# Shaping a minibinder against a bacterial DUF1844 domain-containing protein

Target sequence: MSAGDERDVHFLGLVFSLHAAAMQQLGKLVSPLSGQTERDLGAARQTIDLLESLSRKTRGNLSRDEERALQDILTQLRLNYVDERKKGETTPAPDAATEAPRAASDSAD

Starting binder sequence: PTKEEKEEFRRLLNKALEVAAEAVEKGLSREEILEKVAEAMGIKPKELRMLPHFFLYIVAQAKRAVKKGRKKNFPPTPENAIDFYAKLWLFVKN

Structure prediction before any mutation:
């Protein structure tokens, strides 16, 4: 068995942390600290880009479980991001000046 | 996750929240709390370390309850958080 076939706890911890951060930024997961959803699609895009970079940089070096988890996460985040972008395009916020609204986007669900 | 898996997850999560609140009240270290929460969730400590957002959620809820003088009767976890955390919990158990 090669060293590349076993789960790396530290790597998966990083991947799952970025997954959770992106879900918070998409408004799909409450912040544990504030207890509120804190939507920020710009930050969500950046977090997804980071995960995509990790995918490219680790290609050929992940176990099967790690590869499946990362690709499943990326697929789900891309779909969620597109869905959240569509909501912003069809439901403009009255006070939006330069950034996406925070918790005031209750209809973003 | 299936409905049955989410119900089991909810049951274990409630237990983990109570254990975490007891540990927070006693002033146990973060590592000690993590070990107790992992046991309550039926996973190894290293598996819970893969889920720092979930652990942070549990500790935050436990600290809020202790501040109010409670170690039980936690607010319901929102369904989308259950969906998210239960999926990860099932993944790390395998």
């Amino acid at each position: 068995m090669s060293a590349g076939d076993e789960r790396d706890v530290h790597f998966l911890g990083l991947v799952f942390s970025l997954h959770a951060a992106a879900m918070q930024q998409l408004g799909k997961l409450v912040s544990p600290l504030s207890g509120q959803t804190e939507r920020d699609l710009g930050a969500a895009r950046q977090t997804i880009d980071l995960l995509e970079s990790l995918s490219r940089k680790t290609r050929g070096n992940l176990s099967r479980d790690e590869e499946r988890a990362l690709q499943d996460i990326l697929t789900q985040l891309r779909l969620n991001y597109v869905d959240e972008r569509k909501k912003g395009e069809t439901t403009p916020a009255p006070d939006a000046a330069t950034e996406a609204p925070r918790a005031a986007s209750d209809s973003a669900d | 996750p299936t409905k049955e898996e989410k119900e089991e997850f909810r049951r274990l999560l409630n237990k983990a929240l109570e254990v975490a609140a007891e540990a927070v009240e006693k002033g146990l270290s973060r590592e000690e709390i993590l070990e107790k929460v992992a046991e309550a969730m039926g996973i190894k400590p290293k598996e819970l370390r893969m889920l720092p957002h979930f652990f942070l959620y549990i500790v935050a809820q436990a600290k809020r309850a202790v501040k109010k003088g409670r170690k039980k009767n936690f607010p319901p976890t929102p369904e989308n958080a259950i969906d998210f955390y239960a999926k990860l919990w099932l993944f790390v158990k395998n």

The target was a bacterial DUF1844 domain-containing protein, or possibly one domain of it, and the binder was a helical miniprotein of 94 residues. Every structure and binding outcome described here came from prediction, and none was measured.

The site centred on a target helix presenting Val9, Leu12, Phe16, Ala20 and Met23, followed by a loop that included Lys28, Leu29, Val30, Pro32 and Leu33. In the starting model, binder Met50, Leu51, Leu88 and Phe91 gathered around target Phe16, while binder Phe84 lay where the helix met the loop. The binder's fourth helix ran past target Pro32 and Leu33.

A script chose the mutations. Each mutant was built from, and compared with, the best design so far, called the incumbent.

## The target loop and its neighbouring helix

The first mutant, H53N/N80Q, was predicted to bind better and became the incumbent. In the binder's fourth helix, His53 had touched target Ala20, Gln24, Leu29 and Pro32, with a hydrogen bond to Gln24; the smaller Asn53 kept only Ala20. In the fifth helix, Asn80 had hydrogen-bonded to the backbone of target Lys28. Gln80 instead lay against Lys28 and Leu29 and bonded to the backbone of Leu29 and Val30, while binder Pro78 also reached Val30. The longer amide may have fitted the loop better, although the two mutations were not separated.

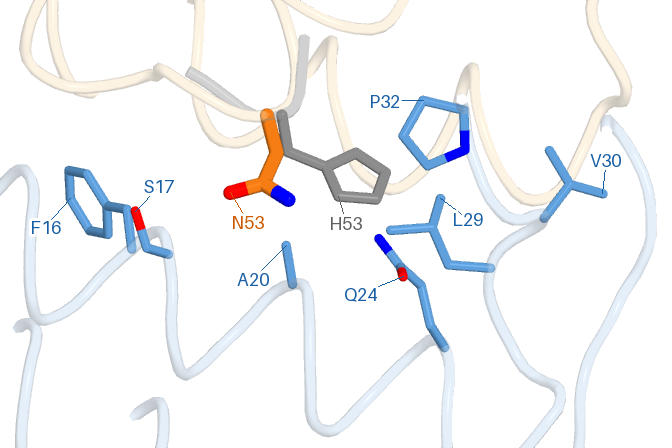
H53N, with the old side chain in gray, the new one in orange, and target residues including Ala20, Gln24 and Pro32 in blue. Each close-up shows one of several predicted models, with close polar atoms joined by dashes; only those that persist from model to model count as bonds in the text.

With L56I, predicted binding was weaker. Leu56, in the binder's fourth helix, had rested against target Pro32 and Leu33, and the mutant could not be placed reliably on the target. Isoleucine has the same atoms as leucine but branches nearer the backbone, so shape probably mattered here.

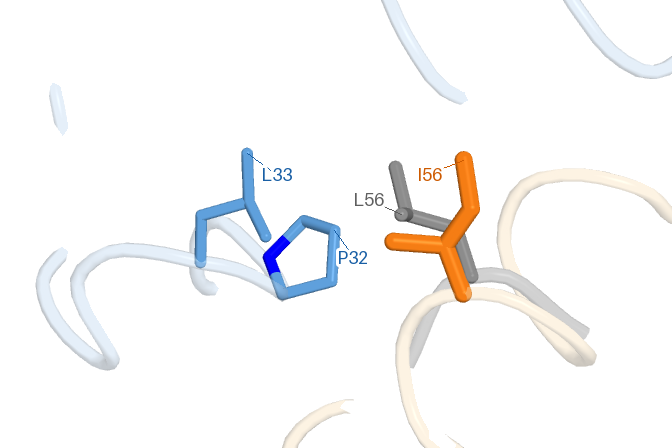
L56I beside target Pro32 and Leu33.

F84I/Y85L, in the binder's fifth helix, greatly reduced predicted binding. Phe84 had spanned target His19, Ala20, Met23 and Leu29, and Tyr85 had also leaned on Leu29. No dependable arrangement emerged for the mutant. Smaller aliphatic side chains presumably could not cover the surface the rings had, but each mutation's share was unknown.

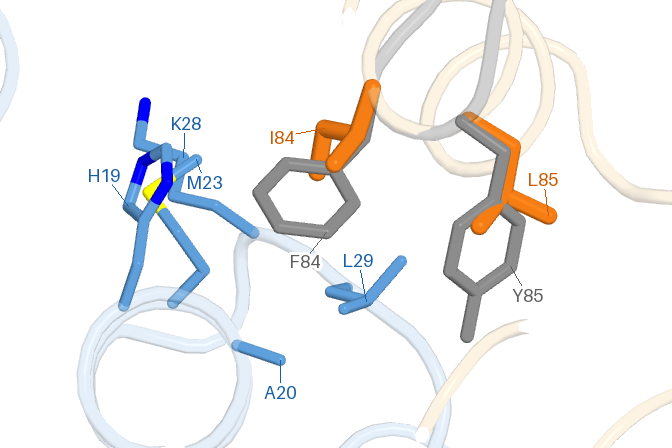
F84I/Y85L laid onto the earlier design's pose, near target His19, Ala20, Met23 and Leu29.

R64E reversed a charge in the binder's fourth helix, and the modelled interaction got weaker. Arg64 had hydrogen-bonded to the backbone of target Pro32 and Leu33, whereas Glu64 found no lasting partner. Arginine can donate hydrogen bonds to backbone carbonyls and glutamate cannot, which likely explained the loss. A new contact between binder Phe91 and target Asp65 did not compensate.

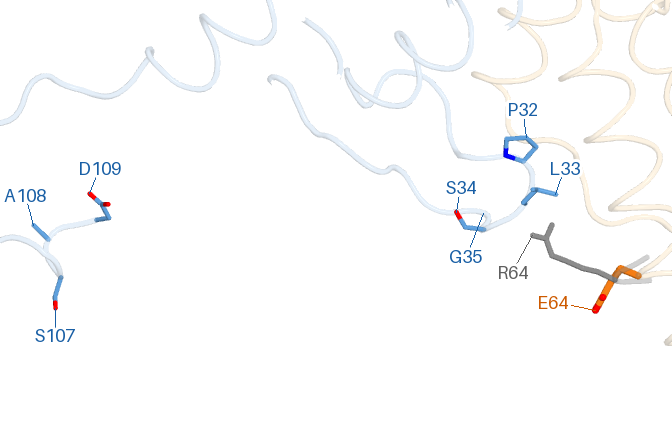
R64E with target Pro32, Leu33, Ser34 and Gly35.

The Q80M mutant was predicted to bind worse. Binder Met80 still touched target Lys28 but gave up the packing against Leu29 and the backbone hydrogen bonds, and binder Pro78 left target Val30. Methionine has roughly glutamine's reach without its amide, suggesting that length alone was not enough at this position.

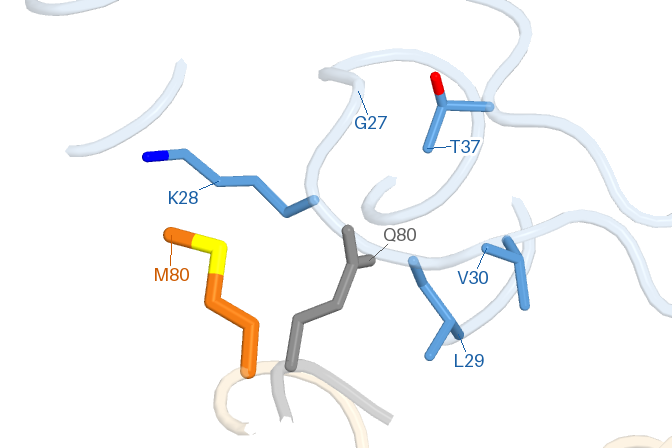
Q80M near target Lys28, Leu29 and Val30.

For R64S/P78V, predicted binding was reduced. The pair removed both the binder arginine that bonded to the backbone of target Pro32 and Leu33 and the loop proline that touched target Val30. The mutant's placement was too uncertain to read new contacts. Serine was probably too short to replace arginine, though losing proline's rigidity may also have contributed.

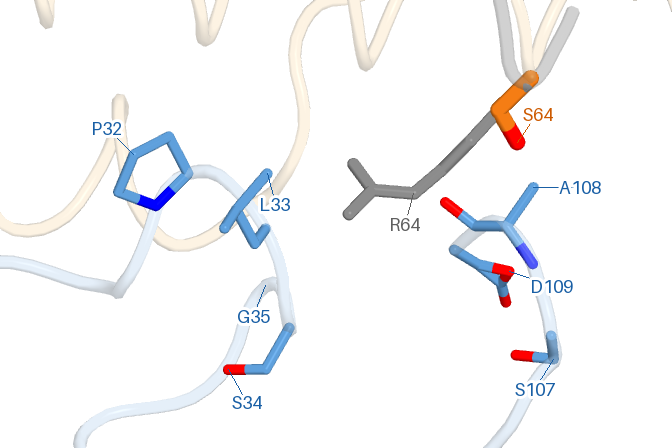
R64S laid onto the earlier design's pose, beside target Pro32 and Leu33.

## Around target Val9 and back along the site

M50R/P78Q made the modelled interaction much weaker. Met50, in the binder's third helix, had nestled among target Arg7, Val9, Leu12 and Phe16, while binder Pro78 had met target Val30. The mutant gave no trustworthy complex. A positive charge in a largely nonpolar patch beside another arginine was a plausible cause, although the proline mutation could not be excluded.

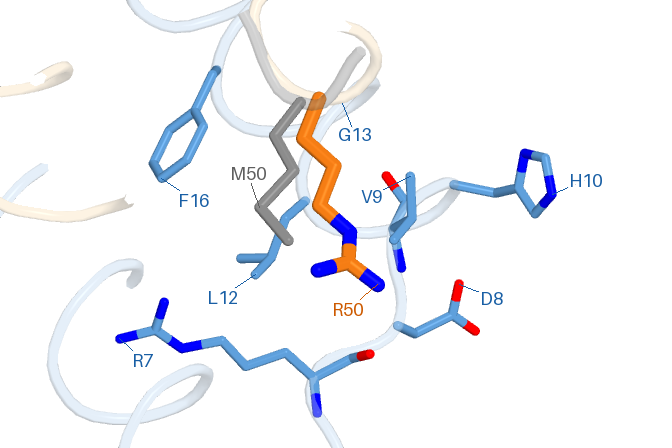
M50R laid onto the earlier design's pose, among target Arg7, Val9, Leu12 and Phe16.

With R49P, predicted binding was improved, and the mutation was carried forward. Arg49, in the binder's third helix, had only grazed target Val9 and Gly13; Pro49 sat against Val9 and His10. Binder Asn53 gained target Ser17, and binder Phe91 gained target Leu12 and Asp65, while binder Leu51 and Pro78 lost their contacts with Phe16 and Val30. A compact, rigid ring may have seated this end of the binder better than a long, mobile side chain.

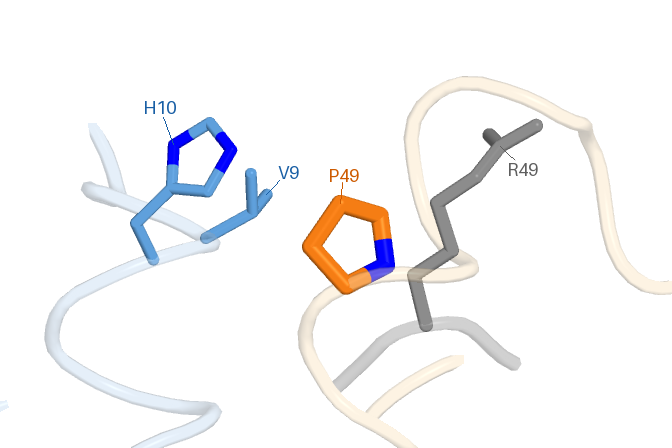
R49P next to target Val9 and His10.

E47Y/A81N strengthened predicted binding and became the incumbent. In the binder's third helix, Glu47 had made no persistent contact, whereas Tyr47 reached target Val9. In the fifth, Ala81 had merely brushed target Leu29, whereas Asn81 packed against Leu29 and Val30 and hydrogen-bonded to the Val30 backbone. Binder Pro78 and Gln80 also closed on Val30, though binder Asn53 and Leu56 let go of target Ser17 and Pro32. Either mutation, or both, could have supplied the gain.

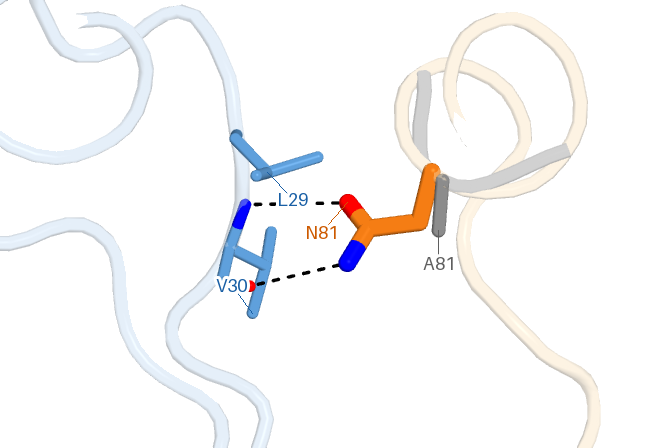
A81N beside target Leu29 and Val30.

## The binder's fourth helix

N53V/L56I was predicted to bind worse. Binder Asn53 had been only loosely engaged, and Val53 made closer contact with target Ser17 and Ala20. Binder Ile56, however, lost the hold that leucine had on target Leu33. L56I had been unfavorable by itself in an earlier incumbent, making it the likelier cause and leaving valine's effect unresolved.

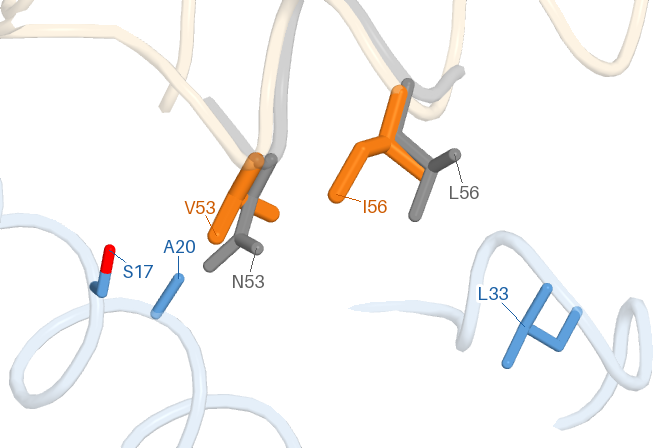
N53V/L56I with target Ser17, Ala20 and Leu33.

Predicted binding was stronger with Q61R, which joined the incumbent. Neither glutamine nor arginine at this fourth-helix position kept in contact with the target. Elsewhere, binder Pro52 gained target Gly13 and binder Tyr85 gained target Leu29. The effect may have been indirect, since the residue's own contacts did not explain it.

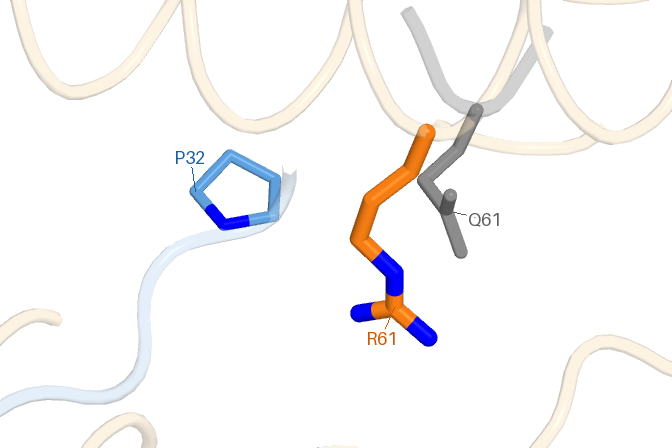
Q61R with target Pro32.

R30H/A60G reduced predicted binding. Binder position 30, in the second helix, had no regular target partner before or after. Binder Ala60 had lightly touched target Pro32, which Gly60 did not, and binder Pro52 lost target Gly13. Glycine's flexibility may have loosened the fourth helix, but such small contact changes left the cause open.

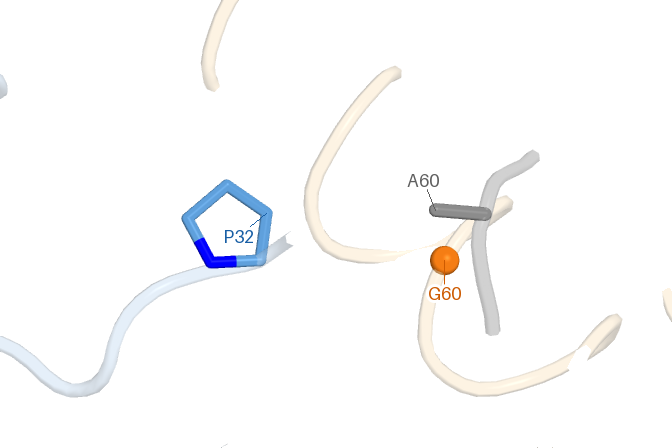
A60G near target Pro32.

## Along the target helix

K46E left predicted binding essentially unchanged, and the incumbent stayed. Lysine and glutamate alike, in the binder's third helix, only skimmed target Val9, consistent with a position at the rim where charge mattered little.

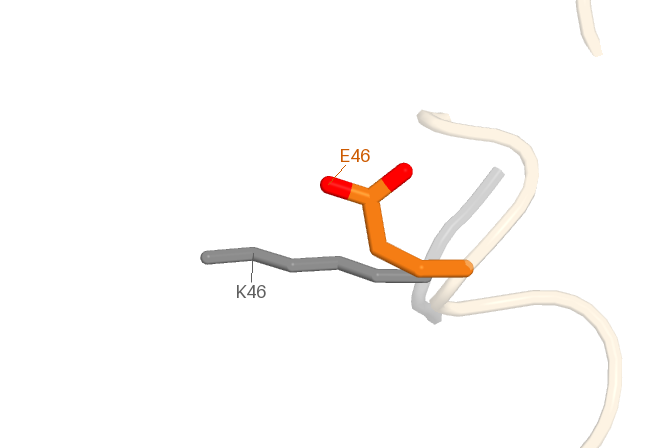
K46E, with no target residue close enough to be drawn.

With F84L/F91E, both in the binder's fifth helix, the modelled interaction got far weaker. Leu84 kept target Leu29 but lost His19, Ala20 and Met23. Phe91 had covered target Arg7, Leu12, Phe16 and Ala69; Glu91 retained a backbone hydrogen bond to Arg7 and formed a salt bridge with it, but surrendered that packing. The charge pair apparently could not repay the loss of both rings' buried surface.

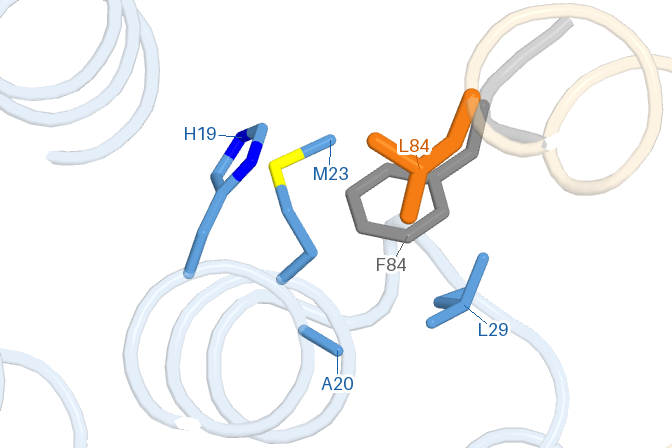
F84L among target His19, Ala20, Met23 and Leu29.

The K46R mutant was predicted to bind about as well as the incumbent and was not kept. Binder Arg46 made the same glancing contact with target Val9 as lysine had. Neither preserving nor reversing the charge had made a clear difference here.

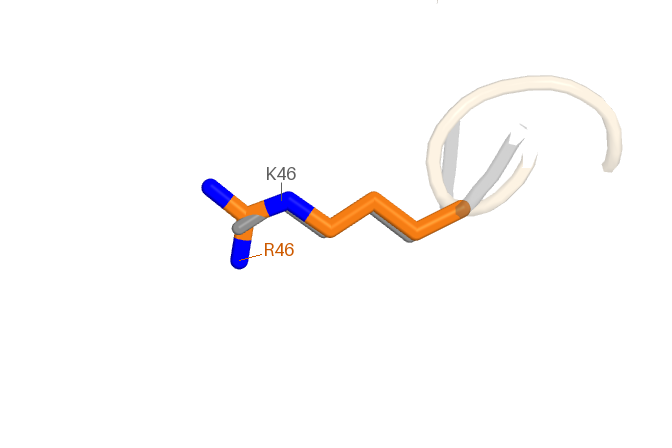
K46R, with no target residue within drawing distance.

M50Y/L88M sharply reduced predicted binding. Binder Met50 had fitted against target Val9, Leu12 and Phe16. Tyr50 instead touched Val9, His10 and Gly13 and hydrogen-bonded to His10. Binder Pro49 lost Val9 and His10, and binder Pro52 shifted from Gly13 to Phe16, Ser17 and Ala20. In the binder's fifth helix, Met88 kept leucine's contact with Phe16. The rearrangement suggested that the bulky tyrosine displaced its neighbours, though it was not tested alone.

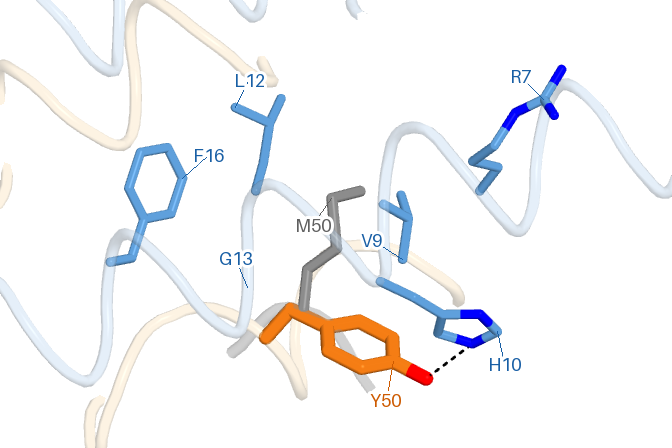
M50Y near target Val9, His10, Leu12, Gly13 and Phe16.

## The binder's fifth helix at target Leu29

For F84I/K87Q, predicted binding was much weaker. Binder Ile84 retained target Met23 and Leu29 but no longer reached His19 or Ala20. Binder Lys87 had lacked a stable partner in the incumbent, and Gln87 only brushed target Gln76. Binder Leu56 gained target Pro32 and Leu33, while binder Pro52 lost target Gly13. Every mutant lacking Phe84 had suffered a large predicted loss, which pointed to its broad ring, although each carried a second mutation.

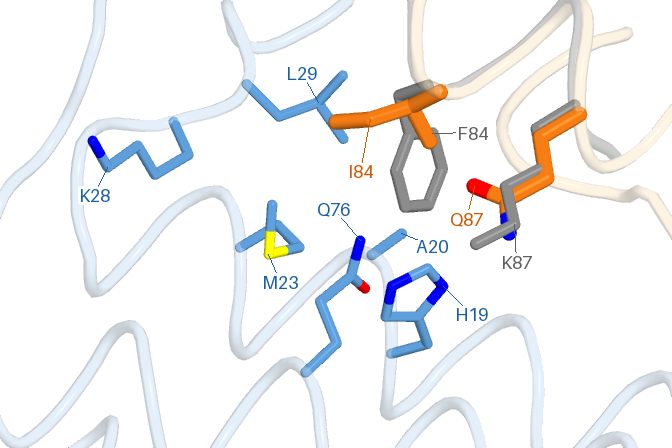
F84I/K87Q with target His19, Ala20, Met23, Leu29 and Gln76.

Y47L/N81K was predicted to bind far worse. Binder Tyr47 was by then only just touching target Val9, whereas binder Asn81 lay against target Leu29 and Val30 and bonded to the Val30 backbone. The mutant had no convincing position on the target. Replacing that short amide with a long, charged lysine seemed the likelier problem, but the tyrosine may also have mattered.

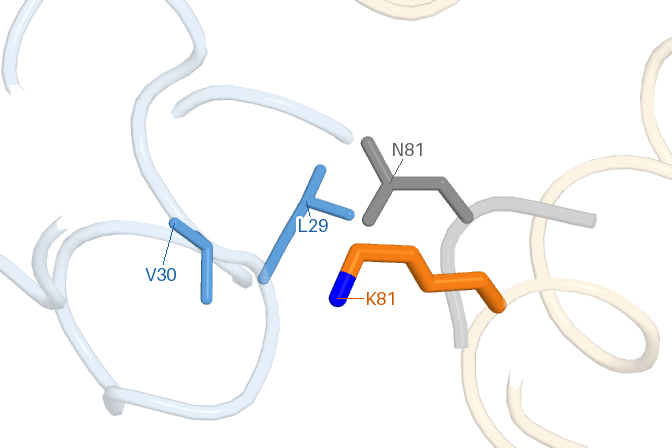
N81K beside target Leu29 and Val30.

N81T weakened the modelled interaction. Binder Thr81 kept target Leu29 but lost both the packing and the hydrogen bond at Val30, and binder Pro78 and Gln80 came away from Val30 too. Binder Pro52 lost target Gly13, and new contacts from binder Leu56, Tyr57 and Ala60 to the target loop did not make up the deficit. This single mutation supported a role for Asn81 itself: threonine's hydroxyl probably lacked the amide's reach.

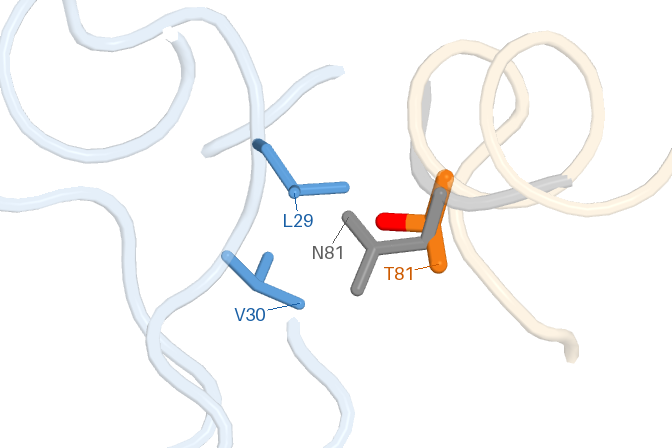
N81T next to target Leu29 and Val30.

## The whole interface

The best design carried E47Y/R49P/H53N/Q61R/N80Q/A81N. Its predicted binding was far stronger than that of the starting binder, and its interface was modelled with confidence.

Final binder sequence: PTKEEKEEFRRLLNKALEVAAEAVEKGLSREEILEKVAEAMGIKPKYLPMLPNFFLYIVARAKRAVKKGRKKNFPPTPEQNIDFYAKLWLFVKN

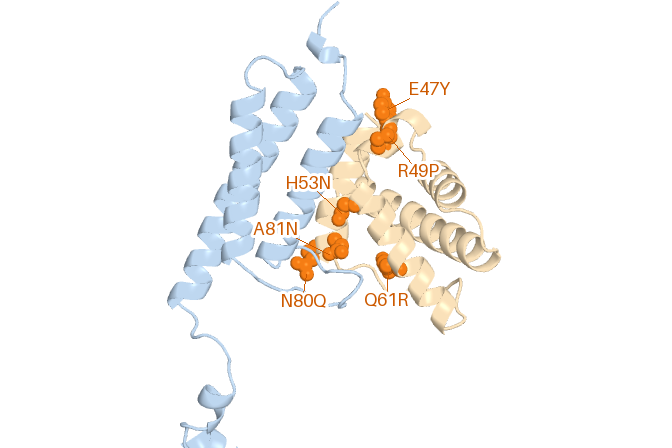
The final complex, with the target in pale blue, the binder in pale orange, and side chains that differ from the start as orange spheres.

Along the target helix, the predictions favored closely fitted nonpolar side chains: binder Met50, Leu88 and Phe91 around target Phe16, a compact Pro49 against target Val9 and His10, and an aromatic Phe84 bridging target His19, Ala20, Met23 and Leu29. Mutants that shrank binder position 84, charged position 50 or 91, or put tyrosine at 50 fared much worse, though all were double mutants.

At the target loop, the predictions favored side chains able to hydrogen-bond to exposed backbone, notably binder Asn81 at target Val30 and binder Arg64 at target Pro32. They also preferred glutamine to methionine at binder position 80, leucine to isoleucine at 56 and, for unclear reasons, arginine to glutamine at 61, while position 46 tolerated either charge. The changes to avoid, by these predictions, were those that removed the loop's hydrogen-bond partners or gave up nonpolar packing, even when a new salt bridge or hydrogen bond appeared in exchange.